Side-chain swaps in a minibinder against a four-helix bundle protein

The target was a four-helix bundle protein from Rhodanobacteraceae.

Target sequence: MTFHLPPAVRLAETLARDIEQAVSKFHRAHRYTFGADLRADMWAVLTTANRAARKPSERAALLTRLVDQVDDLKQRLRLGQSLRQFNSFGQFEALMRSAINLGQQIGGWHRQHHPKGQDGRSHAAGQRAMTLSTRDTSMVEVNQ

Starting minibinder: MKELIKEIKELLKEIGKYDSSYASVIELMFKGILESKNEKFLKRFIKQLKEALKWLEEEAEEEKKQ

Computed backbone of the complex, before any changes:
């Protein structure tokens, strides 16, 4: 029991369970359409996170994909809120907060495997501002 | 349909040998997919479970080499 997967993997599992609970409560008209799309987005995140944790040779590329997949999941959650699929704003907000926390963990994990210069981004000042803005903007843009 | 469900259950048992928490979450998602009764999604799901199992098996083999 000394085998600790990155925190992001278990966070993804927790989020997946919470999303399945939410989808089970969608109106029938959306459960097997929008709900299926939300499940597919969550499944992609969960699968990619697990593969990245277990495949060192592919980890850097998988983490880049995972960042994008979490962003797609967040956008799907926003759509669910605008379609009034969730029990309450509180339910949506809790799921979105979990997705943002997951994205922050993945971002840190991604940086461990993408040294400076390997990103292909030469804007050190812009990257610092962009990195900070991406973390805060993801939370602020969703809630605003 | 019944054959697809049986195959998924077998894949989940194998995945659970490597990571029971992961298998448990996958099983929950499978129940949601099954409620839709969409065989296209079930077939896609099976393909993805086979890939996940392959990665878990490869990880276990690489650990033995270390």

All structures and effects described here were predicted by computation and judged at the binding interface, not measured.

The first mutant combined V25K and I26V, and its predicted effect was strongly negative. In the binder's second helix, Val25 had rested against the target's Glu13, Arg17 and Leu46, and Ile26 against its Trp43. The mutant could not be placed reliably on the target. Either a charge in a nonpolar spot or the shorter chain beside Trp43 could have been responsible.

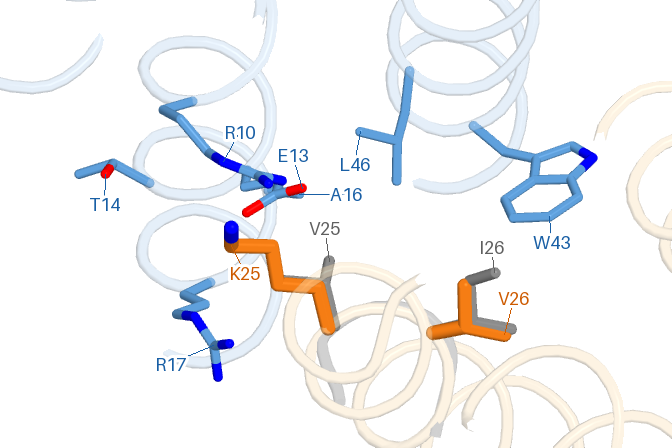
V25K and I26V, laid onto the earlier design's pose near target Glu13, Arg17, Trp43 and Leu46, with old side chains gray, new ones orange and target residues blue. The close-ups each come from a single predicted structure, whose polar contacts are dashed; the text counts only contacts that most of the models share.

With F41A, in the binder's third helix, the modelled interface improved. Phe41 had touched the target's Ala36, whereas alanine made no lasting contact. The ring was evidently dispensable, though the contacts did not explain the gain. This mutant became the working design.

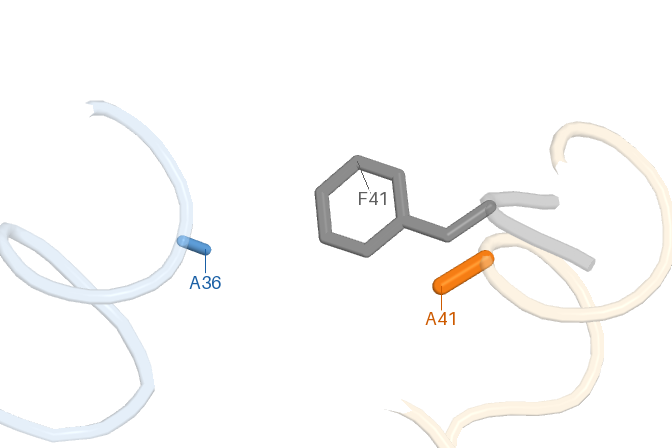
F41A beside target Ala36.

Y22F gave a better predicted binder and was also kept. Tyr22, in the second helix, had lain against the target's Leu46 and Asn50. Phenylalanine held both and added Thr47, although binder Trp55 lost touch with target Arg54. Removing the hydroxyl probably suited a site where a polar group would be costly to bury.

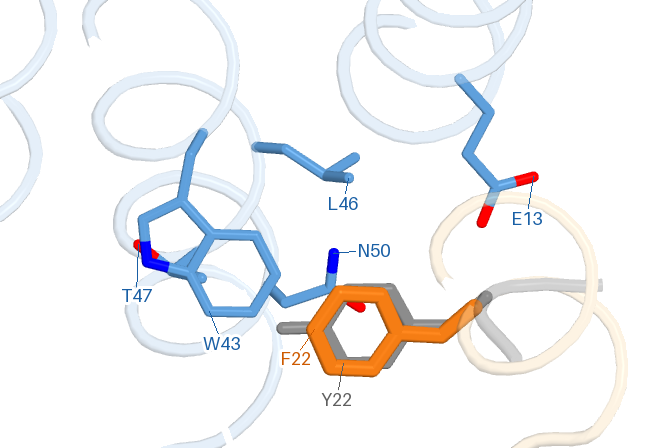
Y22F with target Leu46, Thr47 and Asn50.

The pair I33K and A52S was computed to be highly unfavorable. Lysine lost the contact that Ile33 had made with the target's Arg39, while serine, in the third helix, left target Trp43 and only grazed Thr47. Binder Val25 and Leu49 also lost nonpolar contacts. Charge repulsion from Arg39 and a hydroxyl near the tryptophan were both plausible causes.

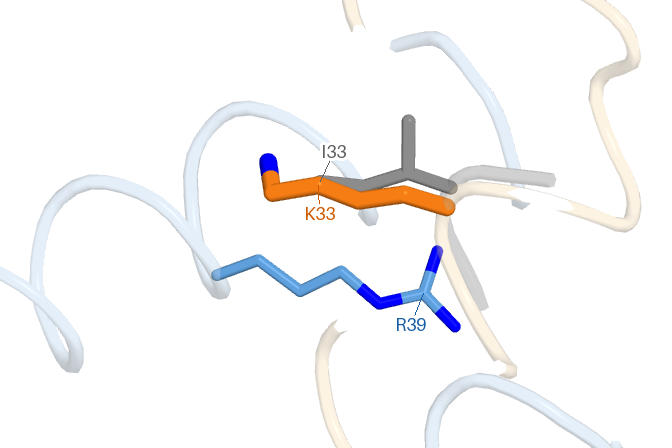
I33K beside target Arg39.

A52G was expected to reduce affinity sharply. The methyl group of Ala52 had met the target's Trp43, and glycine had nothing to put in its place. Glycine also tends to destabilize helices, which may have added to the cost.

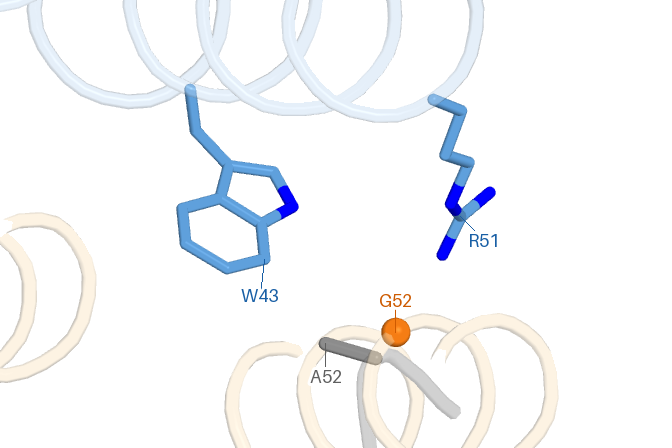
A52G with target Trp43 and Arg51.

N38S left the predicted binding about the same. Neither side chain at this binder loop position made a persistent contact with the target, consistent with a tolerant site. The working design retained asparagine.

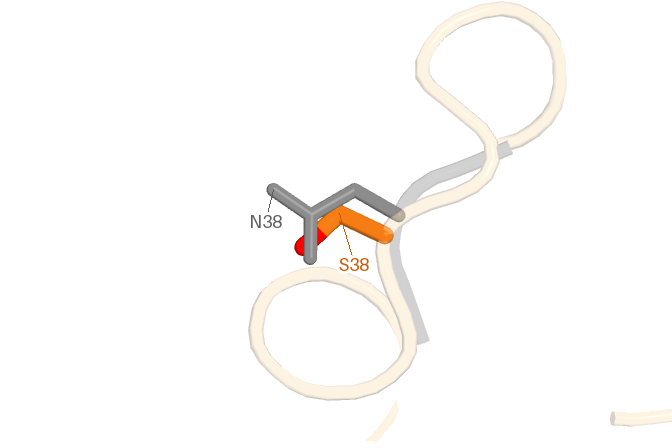
N38S, with no target residue close enough to be drawn.

The charge reversal E59K was computed to be neutral and was not adopted. Glu59, late in the third helix, had formed a salt bridge with the target's Arg54. Lysine still lay against that arginine and hydrogen-bonded to its backbone. The salt bridge thus seemed replaceable, perhaps because exposed ion pairs gain little over their interactions with water.

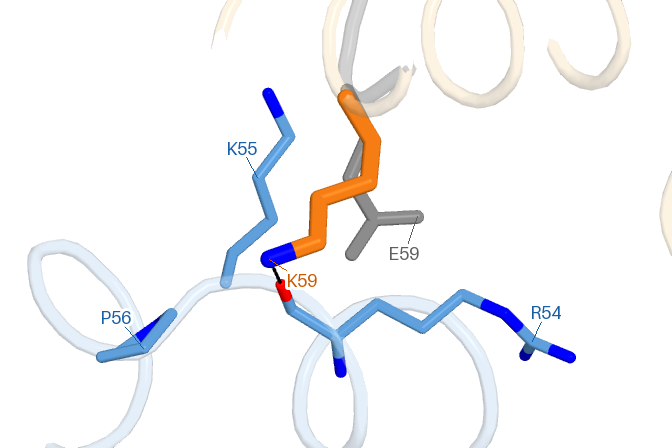
E59K with target Arg54, Lys55 and Pro56.

Q48L made no appreciable difference to the modelled interface. Glutamine and leucine both leaned on the target's Trp43 from the third helix, and greater hydrophobicity brought no evident benefit. Gln48 stayed.

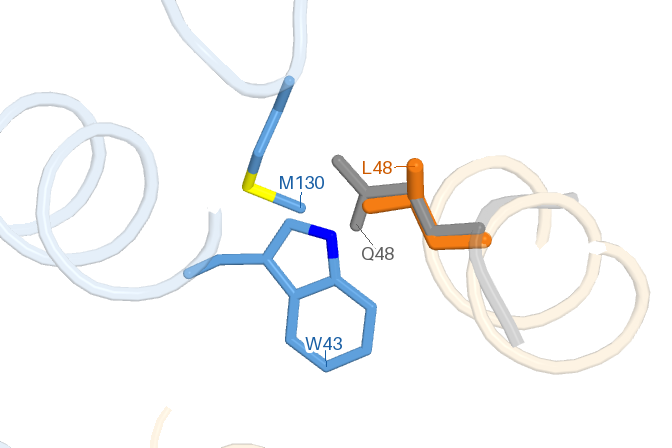
Q48L with target Trp43 and Met130.

The mutant carrying Y18D and I33W was a much poorer predicted binder. Tyr18, in the first helix, had only brushed the target's Arg54, and aspartate met target Met1 instead. Trp33 kept the contact with target Arg39 and reached Trp43, but binder Phe22, Val25 and Ser36 each lost a partner. The bulky ring may have shifted the helix, although its effect could not be separated from that of the aspartate.

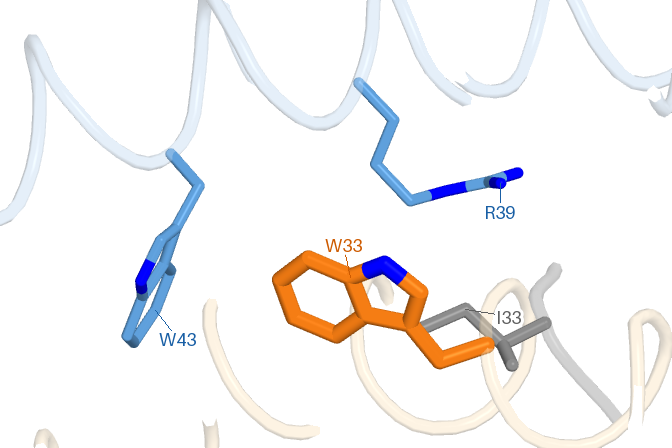
I33W with target Arg39 and Trp43.

F22T had a strongly negative predicted effect. The phenyl ring had spanned the target's Leu46, Thr47 and Asn50, and with threonine no dependable binding arrangement emerged. A short, polar, beta-branched side chain was probably unable to cover that surface.

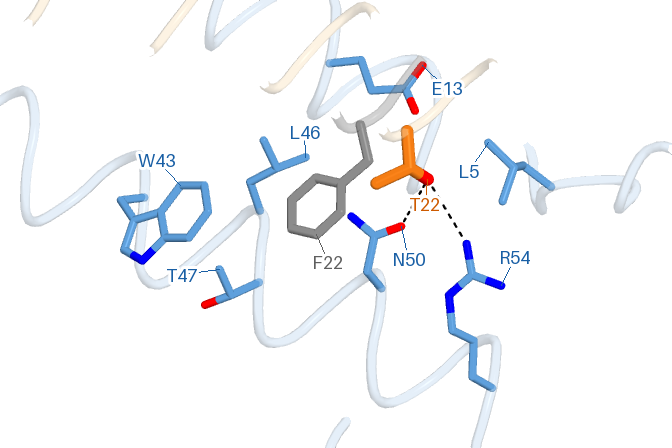
F22T with target Leu46, Thr47 and Asn50.

With I33T, the modelled interface deteriorated greatly. Threonine failed to hold the target's Arg39, and binder Leu49 came away from target Trp43. New contacts from binder Met29 and Phe30 did not compensate. Made alone, this swap suggested that isoleucine's nonpolar bulk mattered, presumably by covering the hydrocarbon part of the arginine.

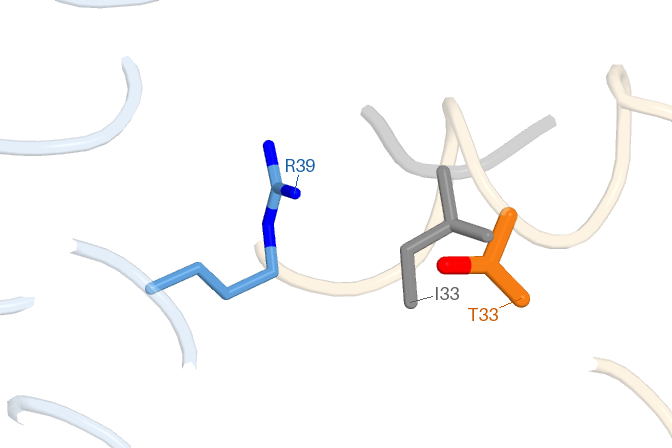
I33T beside target Arg39.

F22Q was computed to be very unfavorable. Glutamine kept the target's Asn50 but lost Leu46 and Thr47, and binder Trp55 also let go of Asn50. Glutamine was longer than threonine yet also fared badly, which pointed to polarity as a shared problem.

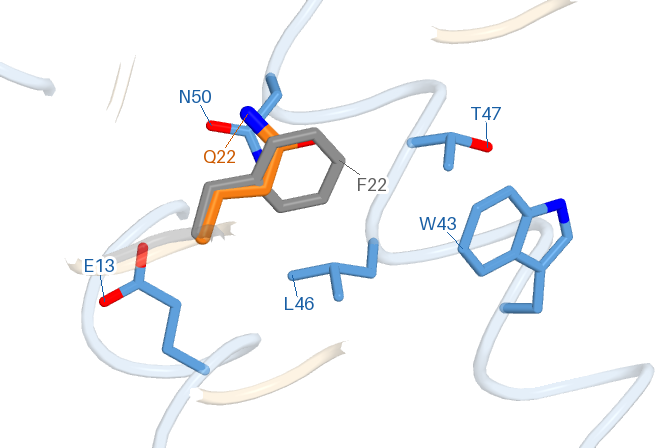
F22Q with target Leu46, Thr47 and Asn50.

Together, A52V and E59A were expected to enhance affinity, and both entered the working design. Val52 maintained the contact with the target's Trp43, while Ala59 stayed against Arg54 without the salt bridge. Binder Asp19 gained a salt bridge to target Arg10, and binder Leu49 lost Trp43. Valine may have filled the space by the tryptophan more fully, but neither swap was tested alone.

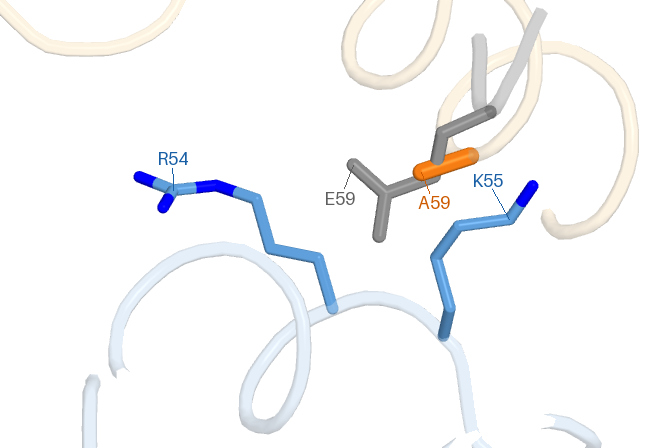
E59A with target Arg54 and Lys55.

A59L produced a poorer predicted binder. Leucine still touched the target's Arg54, and binder Asp19 and Leu49 gained contacts. However, binder Trp55 lost target Thr47, and binder Glu58 lost its salt bridge to target Lys55. Since the long, flexible lysine had been tolerated earlier, leucine's branched shape may have been what unsettled this end of the helix.

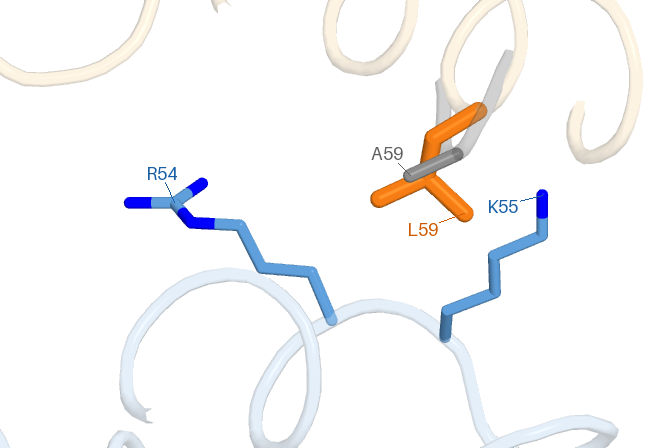
A59L with target Arg54 and Lys55.

The predicted effect of M29A with I33P was severely negative. Met29 had reached from the second helix across the target's Glu20, Arg39, Met42 and Trp43, whereas alanine only skimmed Glu20. Proline lost target Arg39 and, lacking a backbone NH, may have distorted the helix. Either change could have accounted for the decline.

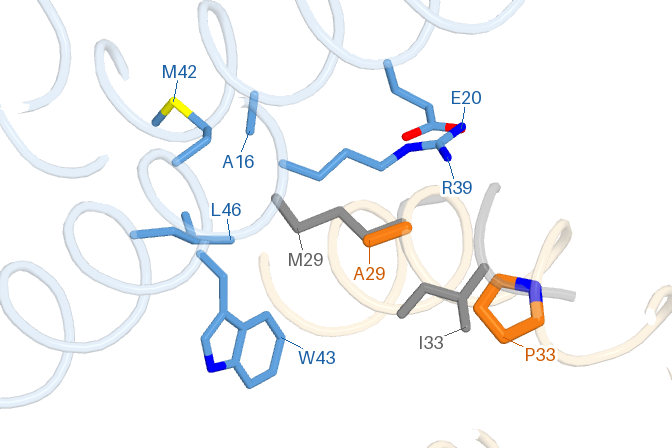
M29A and I33P with target Glu20, Arg39, Met42 and Trp43.

F22M left the expected affinity essentially unchanged and was not kept. Methionine retained only the target's Asn50, and binder Val25 lost target Leu46. Glutamine had retained the same partner with a far worse result, so the contacts alone did not explain the difference. Methionine's nonpolar character was the likelier reason.

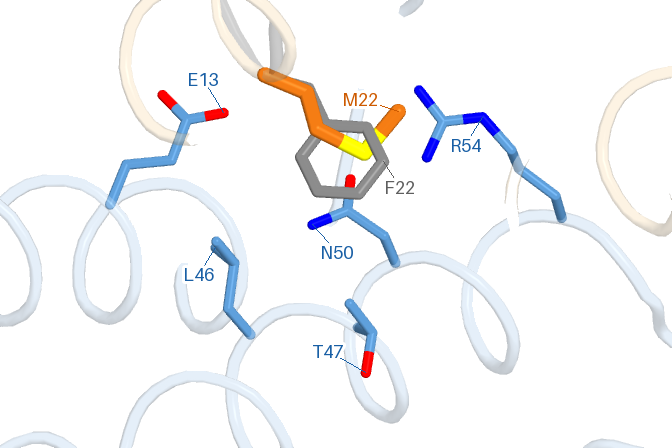
F22M with target Leu46, Thr47 and Asn50.

F22L was a comparable predicted binder, and phenylalanine again stayed. Leucine held the target's Leu46 and Asn50 but not Thr47, while binder Asp19 lost its bridge to target Arg10 and binder Val25 lost Leu46. A sizeable hydrophobic side chain apparently sufficed without being aromatic.

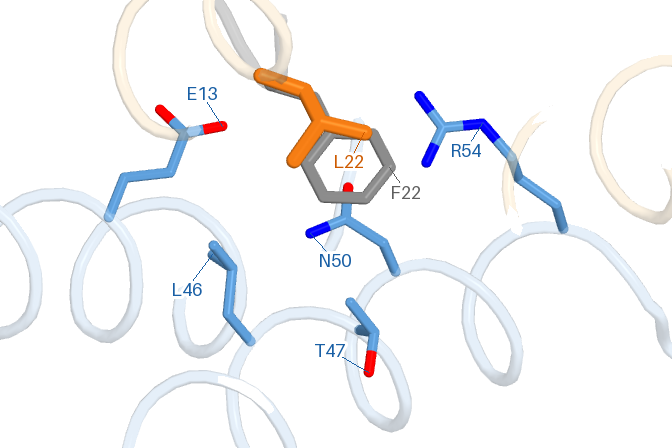
F22L with target Leu46, Thr47 and Asn50.

For E58K, the predicted effect was negligible, and the swap was not carried forward. The binder's Glu58 had formed a salt bridge with the target's Lys55 while sitting near the target's own Glu58. Lysine removed both the attraction and the repulsion and scarcely reached Lys55, so the two changes may have cancelled.

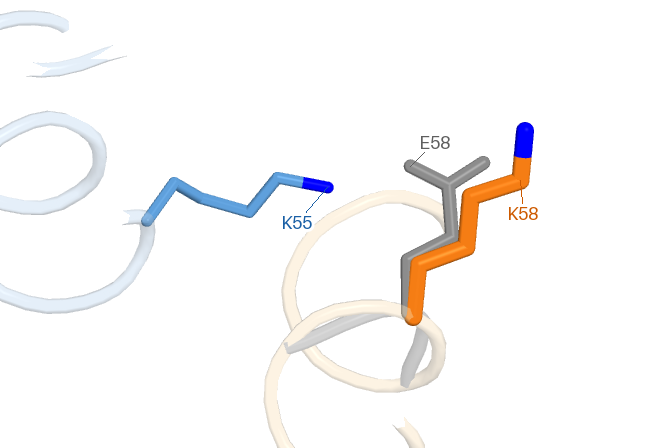
E58K beside target Lys55.

F22K was expected to reduce affinity drastically. The ring's contacts with the target's Leu46, Thr47 and Asn50 gave way to a complex that could not be modelled with confidence. Lysine resembled the tolerated methionine in shape, so its charge was the probable obstacle.

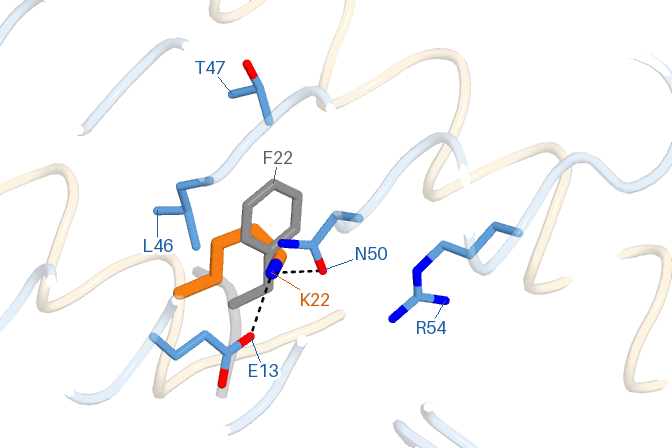
F22K with target Leu46, Thr47 and Asn50.

The best design overall carried Y22F, F41A, A52V and E59A. It was a far better predicted binder than the starting sequence, and its interface was modelled with confidence.

Final sequence: MKELIKEIKELLKEIGKYDSSFASVIELMFKGILESKNEKALKRFIKQLKEVLKWLEEAAEEEKKQ

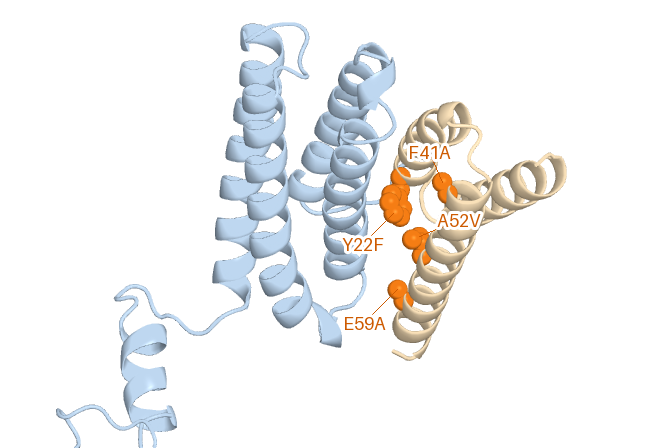
The final complex, with the target pale blue, the binder pale orange and side chains that differ from the start as orange spheres.

The predictions favored a binder that covered the target's Trp43 and the stretch from Leu46 to Asn50 with nonpolar side chains. Binder position 22 called for a large hydrophobic residue: phenylalanine, leucine or methionine did well, tyrosine less well than phenylalanine, and threonine, glutamine and lysine very badly. Position 33 did best with isoleucine against target Arg39. Position 52 suited a small hydrophobic residue against Trp43, either alanine or valine, with glycine to be avoided. Binder Val25, Ile26 and Met29 lined the same face and appeared worth preserving, though they were changed only in double mutants.

Around this core, binder Trp55 lay against target Thr47, Asn50 and Arg51, and binder Asp19 paired with target Arg10 and Arg54, but neither was varied. The predictions favored alanine over phenylalanine at binder position 41 and over leucine at 59, and tolerated the swaps tried at 38, 48 and 58. Individual salt bridges from positions 58 and 59 appeared expendable, whereas shrinking the central nonpolar side chains or making them polar generally carried a heavy predicted cost.